The target is the protein component of ribonuclease P from Paenibacillaceae, part of the enzyme that trims precursor tRNAs. The site is a stretch of beta sheet bordered by helices and loops rich in lysine and arginine.

Target sequence: MHREYRLAKREDFNHVYRRGKSVANQQFVLYAMAQPKQEHFRLGVSVSKKIGNAVVRNRIRRMMKEIVRLHIPEIDGGVDFIIIARKPAADLEYAQMEKSIMHVLKRAKLRENGRPGERRAEPRSGE

Starting minibinder, 65 residues: DEERLAAMKRLMTLYLADELTREELIRALAEYGATEAETRRFIRASERGEPLWFEGYIRRFLRRR

A model of the two together, with the target as the first chain:
């Protein structure tokens, strides 16, 4: 994944953990923090040691990065986000992992206007 | 506040990553004012595989105060 799409510094990770919106599905936890002046999103990936040994964790990390890389055109640019693999993610094949990652990104609303987890849908009746 | 919210999100993340037990999460969130019943609602949603919005649960905990 190109360097401009990577969240690299520990301080940047800590900032997103502290201020980011937090959602989860069965396989992943996602933190997302708006960066409205940023043209490209920045991605951090994290894989708990509880998932498996270093070989397993590195495979999962590579798959997560590749999935996000292939969806760059579909992801809003004004956001920093971190995806954390939970233990059930270790059991997924690539296609299943892709579906789960795209599902959690949709739940965080990262495909809208560059603000993480925010969608400006009109309220229905009842305000 | 921001620090309380960040701490509670971290605890929920640790639970979902299997780094805290169910009982440890209940006790830890109680230090931030969550009732056992409120924490068990989050736990049951997680066990059913439901998508989770952490801030939604935490706002309900804090609204009582």
């Amino acid at each position: 994944m190109h360097r401009e799409y990577r969240l690299a510094k520990r301080e940047d990770f800590n900032h997103v953990y502290r201020r980011g919106k937090s959602v989860a599905n069965q396989q992943f936890v996602l933190y997302a923090m708006a960066q409205p002046k940023q043209e490209h999103f920045r991605l951090g990936v994290s894989v708990s040691k509880k998932i498996g040994n270093a070989v397993v964790r590195n495979r999962i990390r590579r798959m997560m990065k590749e999935i996000v890389r292939l969806h760059i055109p579909e992801i809003d640019g004004g956001v920093d986000f971190i995806i954390i693999a939970r233990k059930p993610a270790a059991d997924l094949e690539y296609a299943q992992m892709e579906k789960s990652i795209m599902h959690v990104l949709k739940r965080a609303k990262l495909r809208e206007n560059g603000r993480p987890g925010e969608r400006r849908a009109e309220p229905r009746s009842g305000e | 506040d921001e620090e309380r919210l960040a701490a509670m999100k971290r605890l929920m993340t640790l639970y979902l990553a299997d780094e805290l037990t169910r009982e440890e999460l209940i006790r830890a969130l109680a230090e931030y004012g969550a009732t056992e019943a409120e924490t068990r609602r989050f736990i049951r949603a997680s066990e059913r595989g439901e998508p989770l919005w952490f801030e939604g649960y935490i706002r309900r905990f804090l609204r009582r105060r």

All structures and binding outcomes here are predictions, with no measured affinities behind them.

At the start, the binder's first helix lies against target Arg18, Arg19, Tyr31 and Arg86, while a loop and the beginning of helix 4 follow the target strand from Lys21 to Ala24. Each design is built on the best one so far, called the baseline, and compared with it.

The substitution p.Glu55Tyr is predicted to roughly match the baseline. In binder helix 4, Glu55 rests against target Lys21 and Ser22 and hydrogen-bonds to the Ser22 backbone. Tyrosine also finds a hydrogen bond to Ser22, but the binder sits differently, so the two residues need not be doing the same job. Glu55 stays.

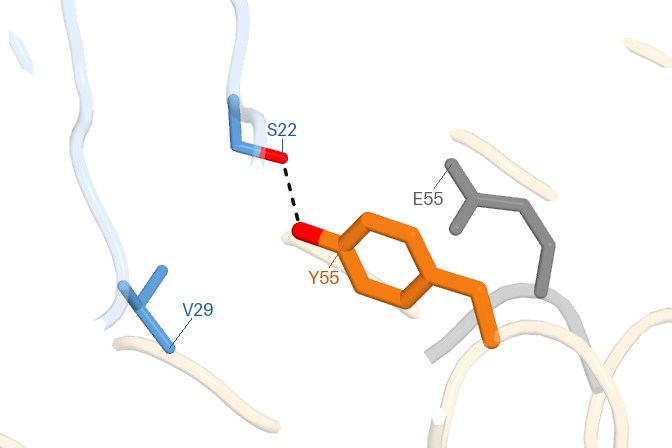
p.Glu55Tyr near target Ser22 and Val29, with the old binder laid onto the new pose, the old side chain gray, the new one orange and target residues blue. Dashes in these pictures mark polar contacts in a single prediction; a bond that most other predictions lack is treated as absent in the text.

What p.Lys9Trp/p.Thr13Tyr produces is much weaker predicted binding. In helix 1, Lys9 hydrogen-bonds to the backbone of target Gly20, touches Ser22 and bonds through its own backbone to Tyr31. Binder Thr13 both touches and hydrogen-bonds to that same tyrosine. With two aromatics here, the binder has no reliable placement. Crowding is plausible, though the pair cannot tell us which ring matters.

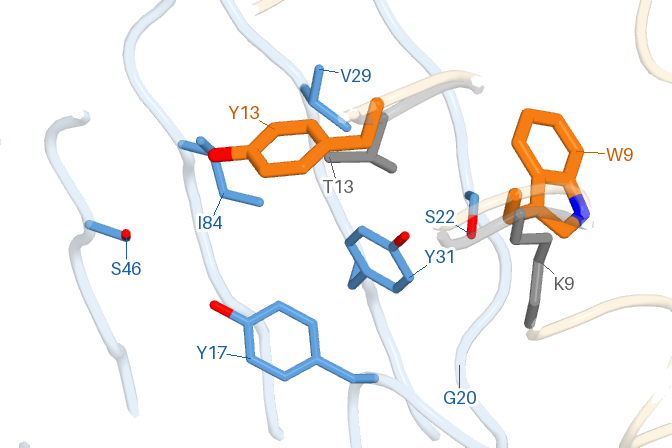
p.Lys9Trp/p.Thr13Tyr laid onto the earlier pose, near target Gly20, Ser22 and Tyr31.

With p.Lys9Tyr alone, binding is expected to fall far below the baseline. Again there is no convincing bound arrangement, so changing this one helix 1 position is enough. A rigid ring probably cannot reach the backbone of target Gly20 as lysine's slender, flexible chain does.

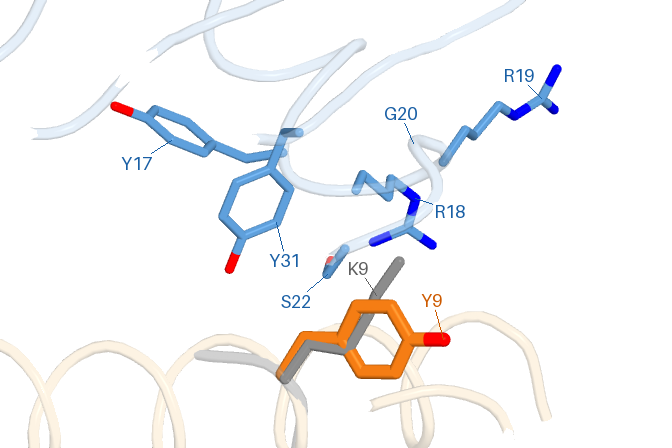
p.Lys9Tyr laid onto the earlier pose, beside target Gly20, Ser22 and Tyr31.

If p.Phe54Leu/p.Arg60Glu is made, binding is likely to be better. Both positions are in helix 4. Leu54 keeps phenylalanine's backbone hydrogen bond and packing with target Ser22 but gives up Ala24 and Val29, while binder Glu55 gains a hydrogen bond to Ser22. Position 60 has no steady target contact before or after. Leucine may fit more easily, or the added negative charge may suit this basic target; neither is tested alone. Both enter the baseline.

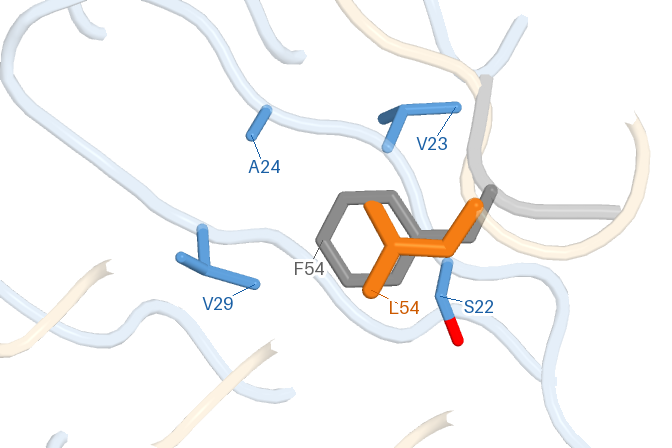
p.Phe54Leu beside target Ser22, Val23, Ala24 and Val29.

The p.Thr13Trp design is predicted to underperform this new baseline by a wide margin. Threonine hydrogen-bonds from helix 1 to target Tyr31, whereas the tryptophan variant cannot be placed with confidence. As with the earlier design carrying tyrosine here, a large ring may not fit where a small hydroxyl-bearing side chain does.

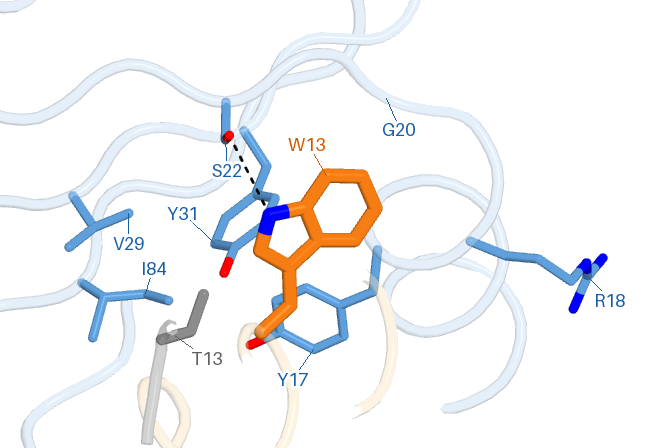
p.Thr13Trp among target Tyr17, Val29, Tyr31 and Ile84.

Making p.Glu55Arg produces far weaker modelled binding. The helix 4 glutamate lies against target Lys21 and hydrogen-bonds to Ser22, and with arginine no dependable complex emerges. Reversing the charge next to a target lysine plausibly turns attraction into repulsion.

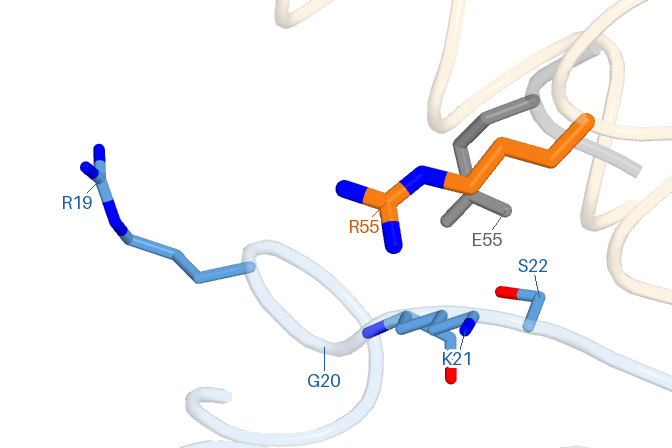
p.Glu55Arg laid onto the earlier pose, near target Arg19, Lys21 and Ser22.

With p.Leu14Ala, binding is expected to increase relative to the baseline. Neither residue at this helix 1 position makes steady contact with the target, but neighboring Thr13 now packs against target Tyr31, as it did at the start. Alanine favors helices, and its smaller size may let this one settle differently, though the contacts offer only a hint. Ala14 is carried forward.

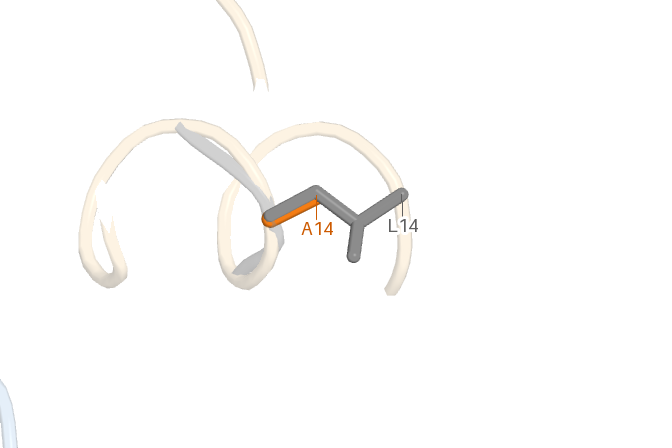
p.Leu14Ala, with no target residue close enough to be drawn.

If p.Leu16Ile/p.Glu19His is introduced, binding is likely to be much poorer. Leu16 in helix 1 nestles against target Val29 and Arg86, and its backbone hydrogen-bonds to that arginine. Glu19, in the following loop, only grazes target Ser48, Lys49 and Lys50. The variant's position on the target is uncertain. Isoleucine's branching near the backbone could spoil the packing, or losing an acid near lysines could cost attraction.

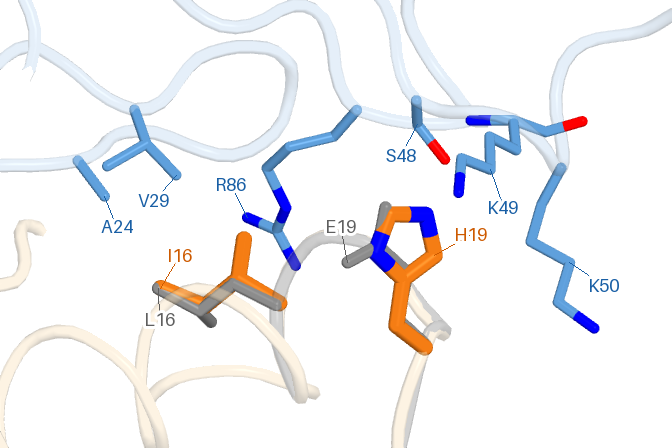
p.Leu16Ile/p.Glu19His laid onto the earlier pose, near target Val29, Lys49, Lys50 and Arg86.

The substitution p.Ala6Met is computed to underperform the baseline. Both alanine and methionine lean from helix 1 onto target Arg18, so the contacts do not explain the loss. The longer chain may simply be harder to accommodate.

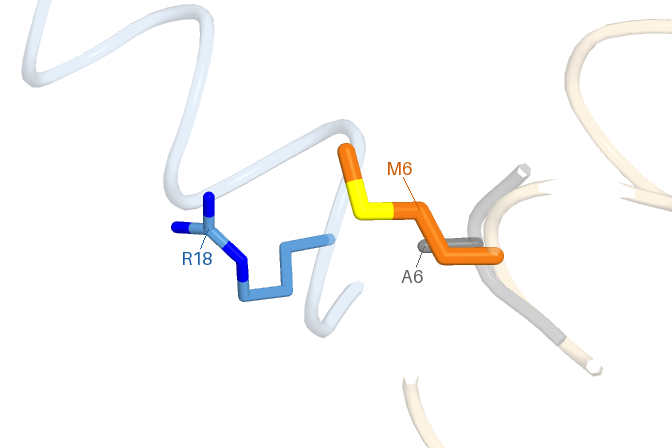
p.Ala6Met beside target Arg18.

What p.Lys9Met/p.Pro51Phe produces is far weaker predicted binding. In the baseline, Lys9 hydrogen-bonds to target Gly20 and Tyr31, and loop residue Pro51 rests on target Arg107. The variant has no trustworthy docked position. Methionine is slender like lysine but lacks the amino group that bonds to Gly20, a loss shared by the earlier Lys9 replacements. Phenylalanine may also contribute.

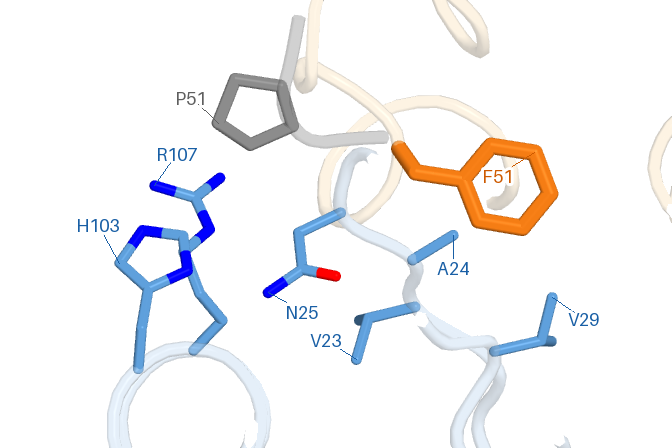
p.Pro51Phe laid onto the earlier pose, near target Val23, His103 and Arg107.

With p.Ala6Lys, binding is expected to drop sharply. The helix 1 side chain still touches target Arg18, but now brings a positive charge close to it. Taken with methionine, this suggests that extra length is unwelcome here and that like charge adds a further penalty.

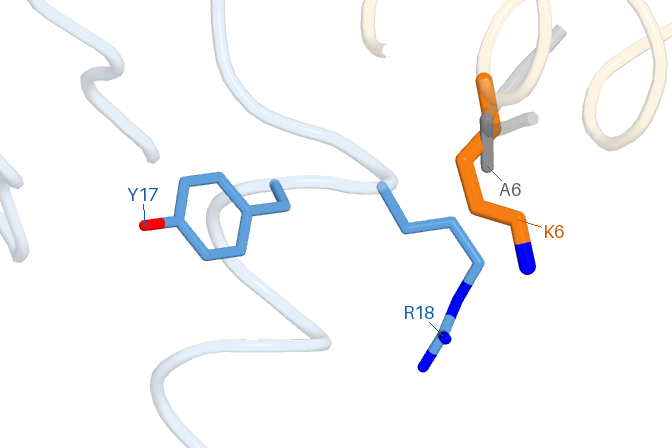
p.Ala6Lys beside target Tyr17 and Arg18.

If p.Leu52Tyr is made, binding is likely to be poorer. This loop position keeps both its backbone hydrogen bond and its packing with target Ala24, and binder Trp53 even picks up contacts with target Lys21, Ser22 and Arg107. Nothing in these contacts accounts for the decline, a reminder that touching more of the target need not help.

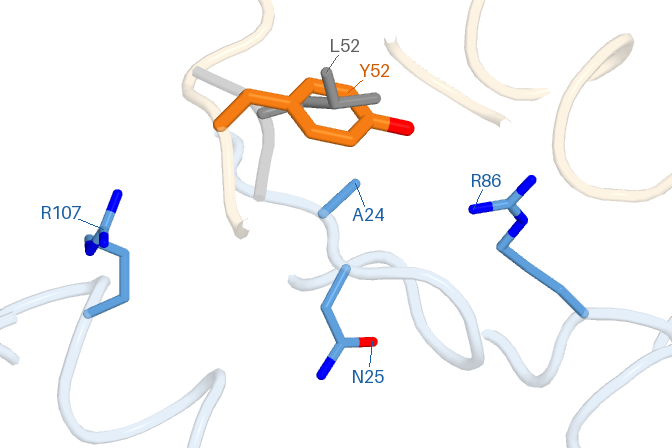
p.Leu52Tyr among target Ala24, Asn25, Arg86 and Arg107.

The p.Glu55Ser design is predicted to trail far behind the baseline. From helix 4, serine only brushes target Ser22, losing glutamate's hydrogen bonds there and its packing against Lys21. Reach seems to matter along with charge: serine is short, arginine is long but positive, and the tolerated tyrosine is long, neutral and able to hydrogen-bond.

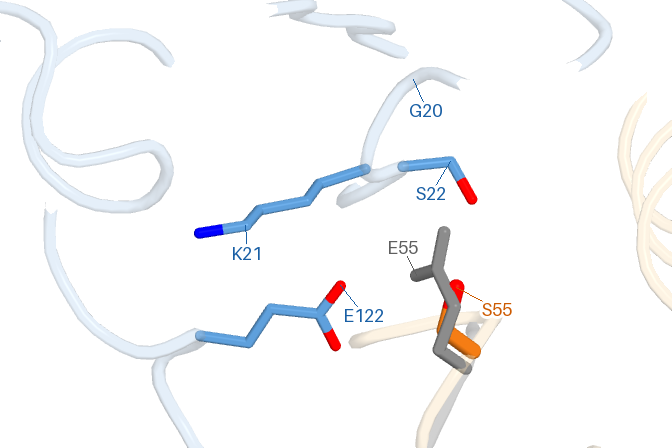
p.Glu55Ser near target Gly20, Lys21, Ser22 and Glu122.

The pair p.Leu52Val/p.Leu54Pro produces much weaker modelled binding. The two leucines, in the loop and at the start of helix 4, make backbone-to-backbone hydrogen bonds with target Ala24 and Ser22 respectively. The variant finds no well-defined place on the target. Proline lacks an amide hydrogen and restricts the backbone, so it could break this pairing, but its effect cannot be separated from valine's.

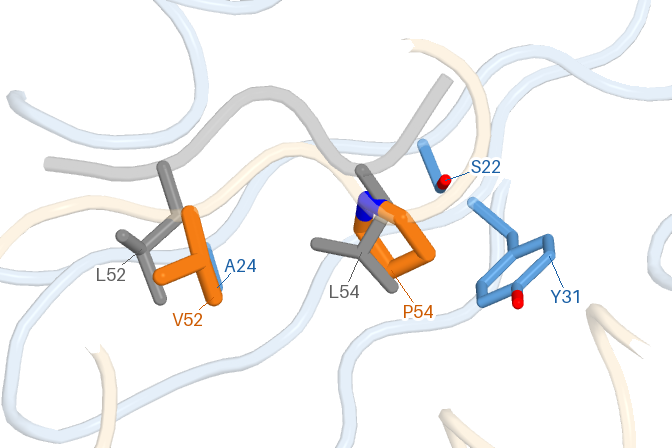
p.Leu52Val/p.Leu54Pro beside target Ser22, Ala24 and Tyr31.

With p.Gly49Tyr, binding is expected to decrease greatly. Gly49 sits in a binder loop that just skims target Gln26, and tyrosine leaves the binding mode unresolved. The loop may need backbone angles that glycine adopts most easily, or there may be no room for a ring.

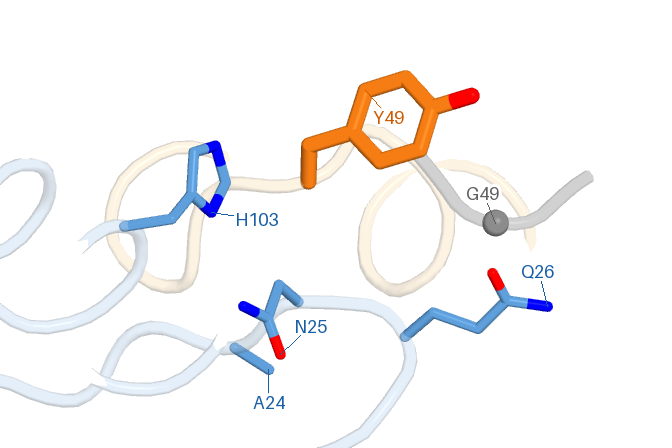
p.Gly49Tyr laid onto the earlier pose, near target Asn25, Gln26 and His103.

If p.Pro51Val is made, binding is likely to be better. Valine keeps the loop's contact with target Arg107, and binder Trp53 now lies against that arginine too. Farther away, binder Glu2 regains the salt bridge to target Arg19 seen at the start. Removing proline's constraint while keeping a compact nonpolar side chain may let the loop seat more comfortably. Val51 joins the baseline.

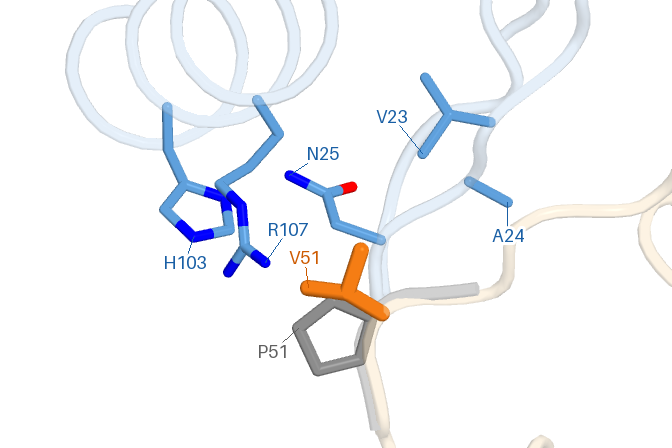
p.Pro51Val among target Val23, Asn25, His103 and Arg107.

The substitution p.Ala37Ser is predicted to be about level with the baseline. This helix 3 position has no lasting target contact in either form, so the added hydroxyl presumably has little to offer the interface. Ala37 stays.

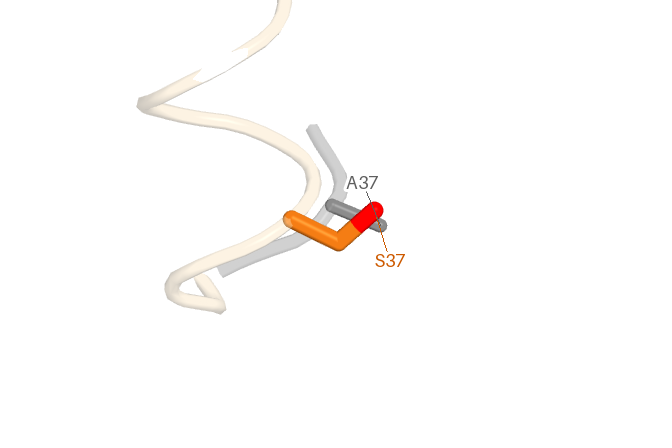
p.Ala37Ser, with no target residue near enough to show.

What p.Glu2Tyr/p.Arg10His produces is essentially unaltered predicted binding. In helix 1, position 2 loses its salt bridge to target Arg19, and position 10 trades packing against target Tyr17 for a glancing touch on Tyr31. These contacts appear dispensable, perhaps because water competes well for an exposed salt bridge, although opposing effects could be cancelling. Neither substitution is kept.

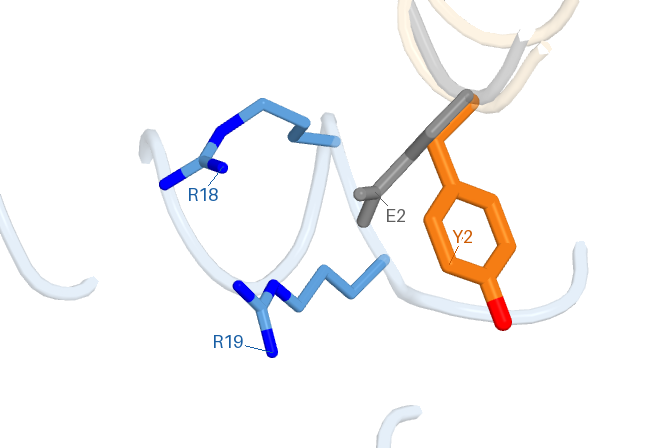
p.Glu2Tyr beside target Arg18 and Arg19.

With p.Leu52Glu, binding is expected to fall steeply. The loop residue loses its backbone hydrogen bond and packing with target Ala24 and scarcely reaches Ser22 and Val23. Binder Val51 and Trp53 both leave target Arg107, with the tryptophan shifting to Lys21 and Ser22, and binder Glu2 loses its salt bridge. A charge in this nonpolar contact seems to dislodge the loop, even though the target is positive overall.

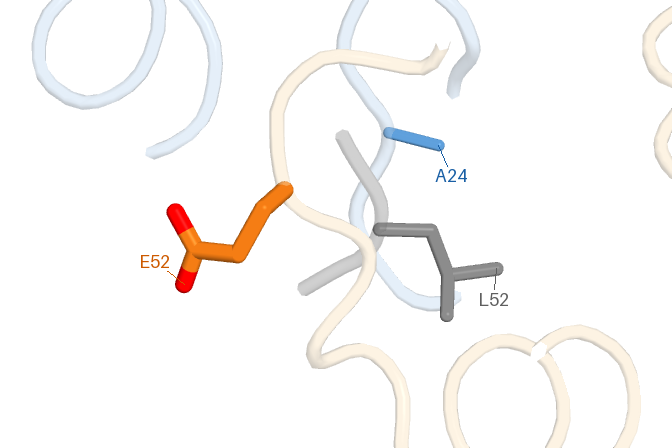
p.Leu52Glu beside target Ala24.

The best design overall carries p.Leu14Ala/p.Pro51Val/p.Phe54Leu/p.Arg60Glu. It is predicted to bind far better than the start, and its interface is modelled with confidence.

Its sequence: DEERLAAMKRLMTAYLADELTREELIRALAEYGATEAETRRFIRASERGEVLWLEGYIREFLRRR

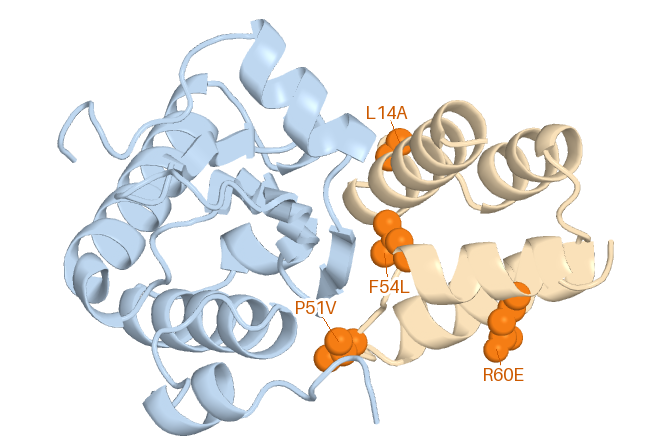
The whole final complex, with the target pale blue, the binder pale orange and side chains that differ from the start as orange spheres.

The predictions favor a binder that holds this target in two places. Along helix 1, they favor a small residue at position 6 against target Arg18, lysine at 9 to reach the backbone of target Gly20, and a compact hydrogen-bonding threonine at 13 against target Tyr31. Leucine at 16 covers target Val29 and Arg86, though it is only ever changed as part of a pair. Just off the interface, alanine is preferred to leucine at 14.

The second hold is the backbone pairing of binder positions 52 and 54 with target Ala24 and Ser22. Here the predictions favor leucine at 52, and leucine at 54 when accompanied by glutamate at 60. Around them, they prefer glycine at 49 and valine at 51, which joins binder Trp53 against target Arg107. Position 55 does best with a side chain that reaches target Ser22 to hydrogen-bond and brings no positive charge, as glutamate does.

The changes to avoid, by these predictions, are added bulk at binder positions 6, 13 and 49, replacing Lys9, positive charge beside target Arg18 or Lys21, and probably proline within the paired backbone. Negative charge suits this basic surface only in the proper setting: glutamate is favored at 55, next to a target lysine, and strongly disfavored at 52, where the partner is an alanine.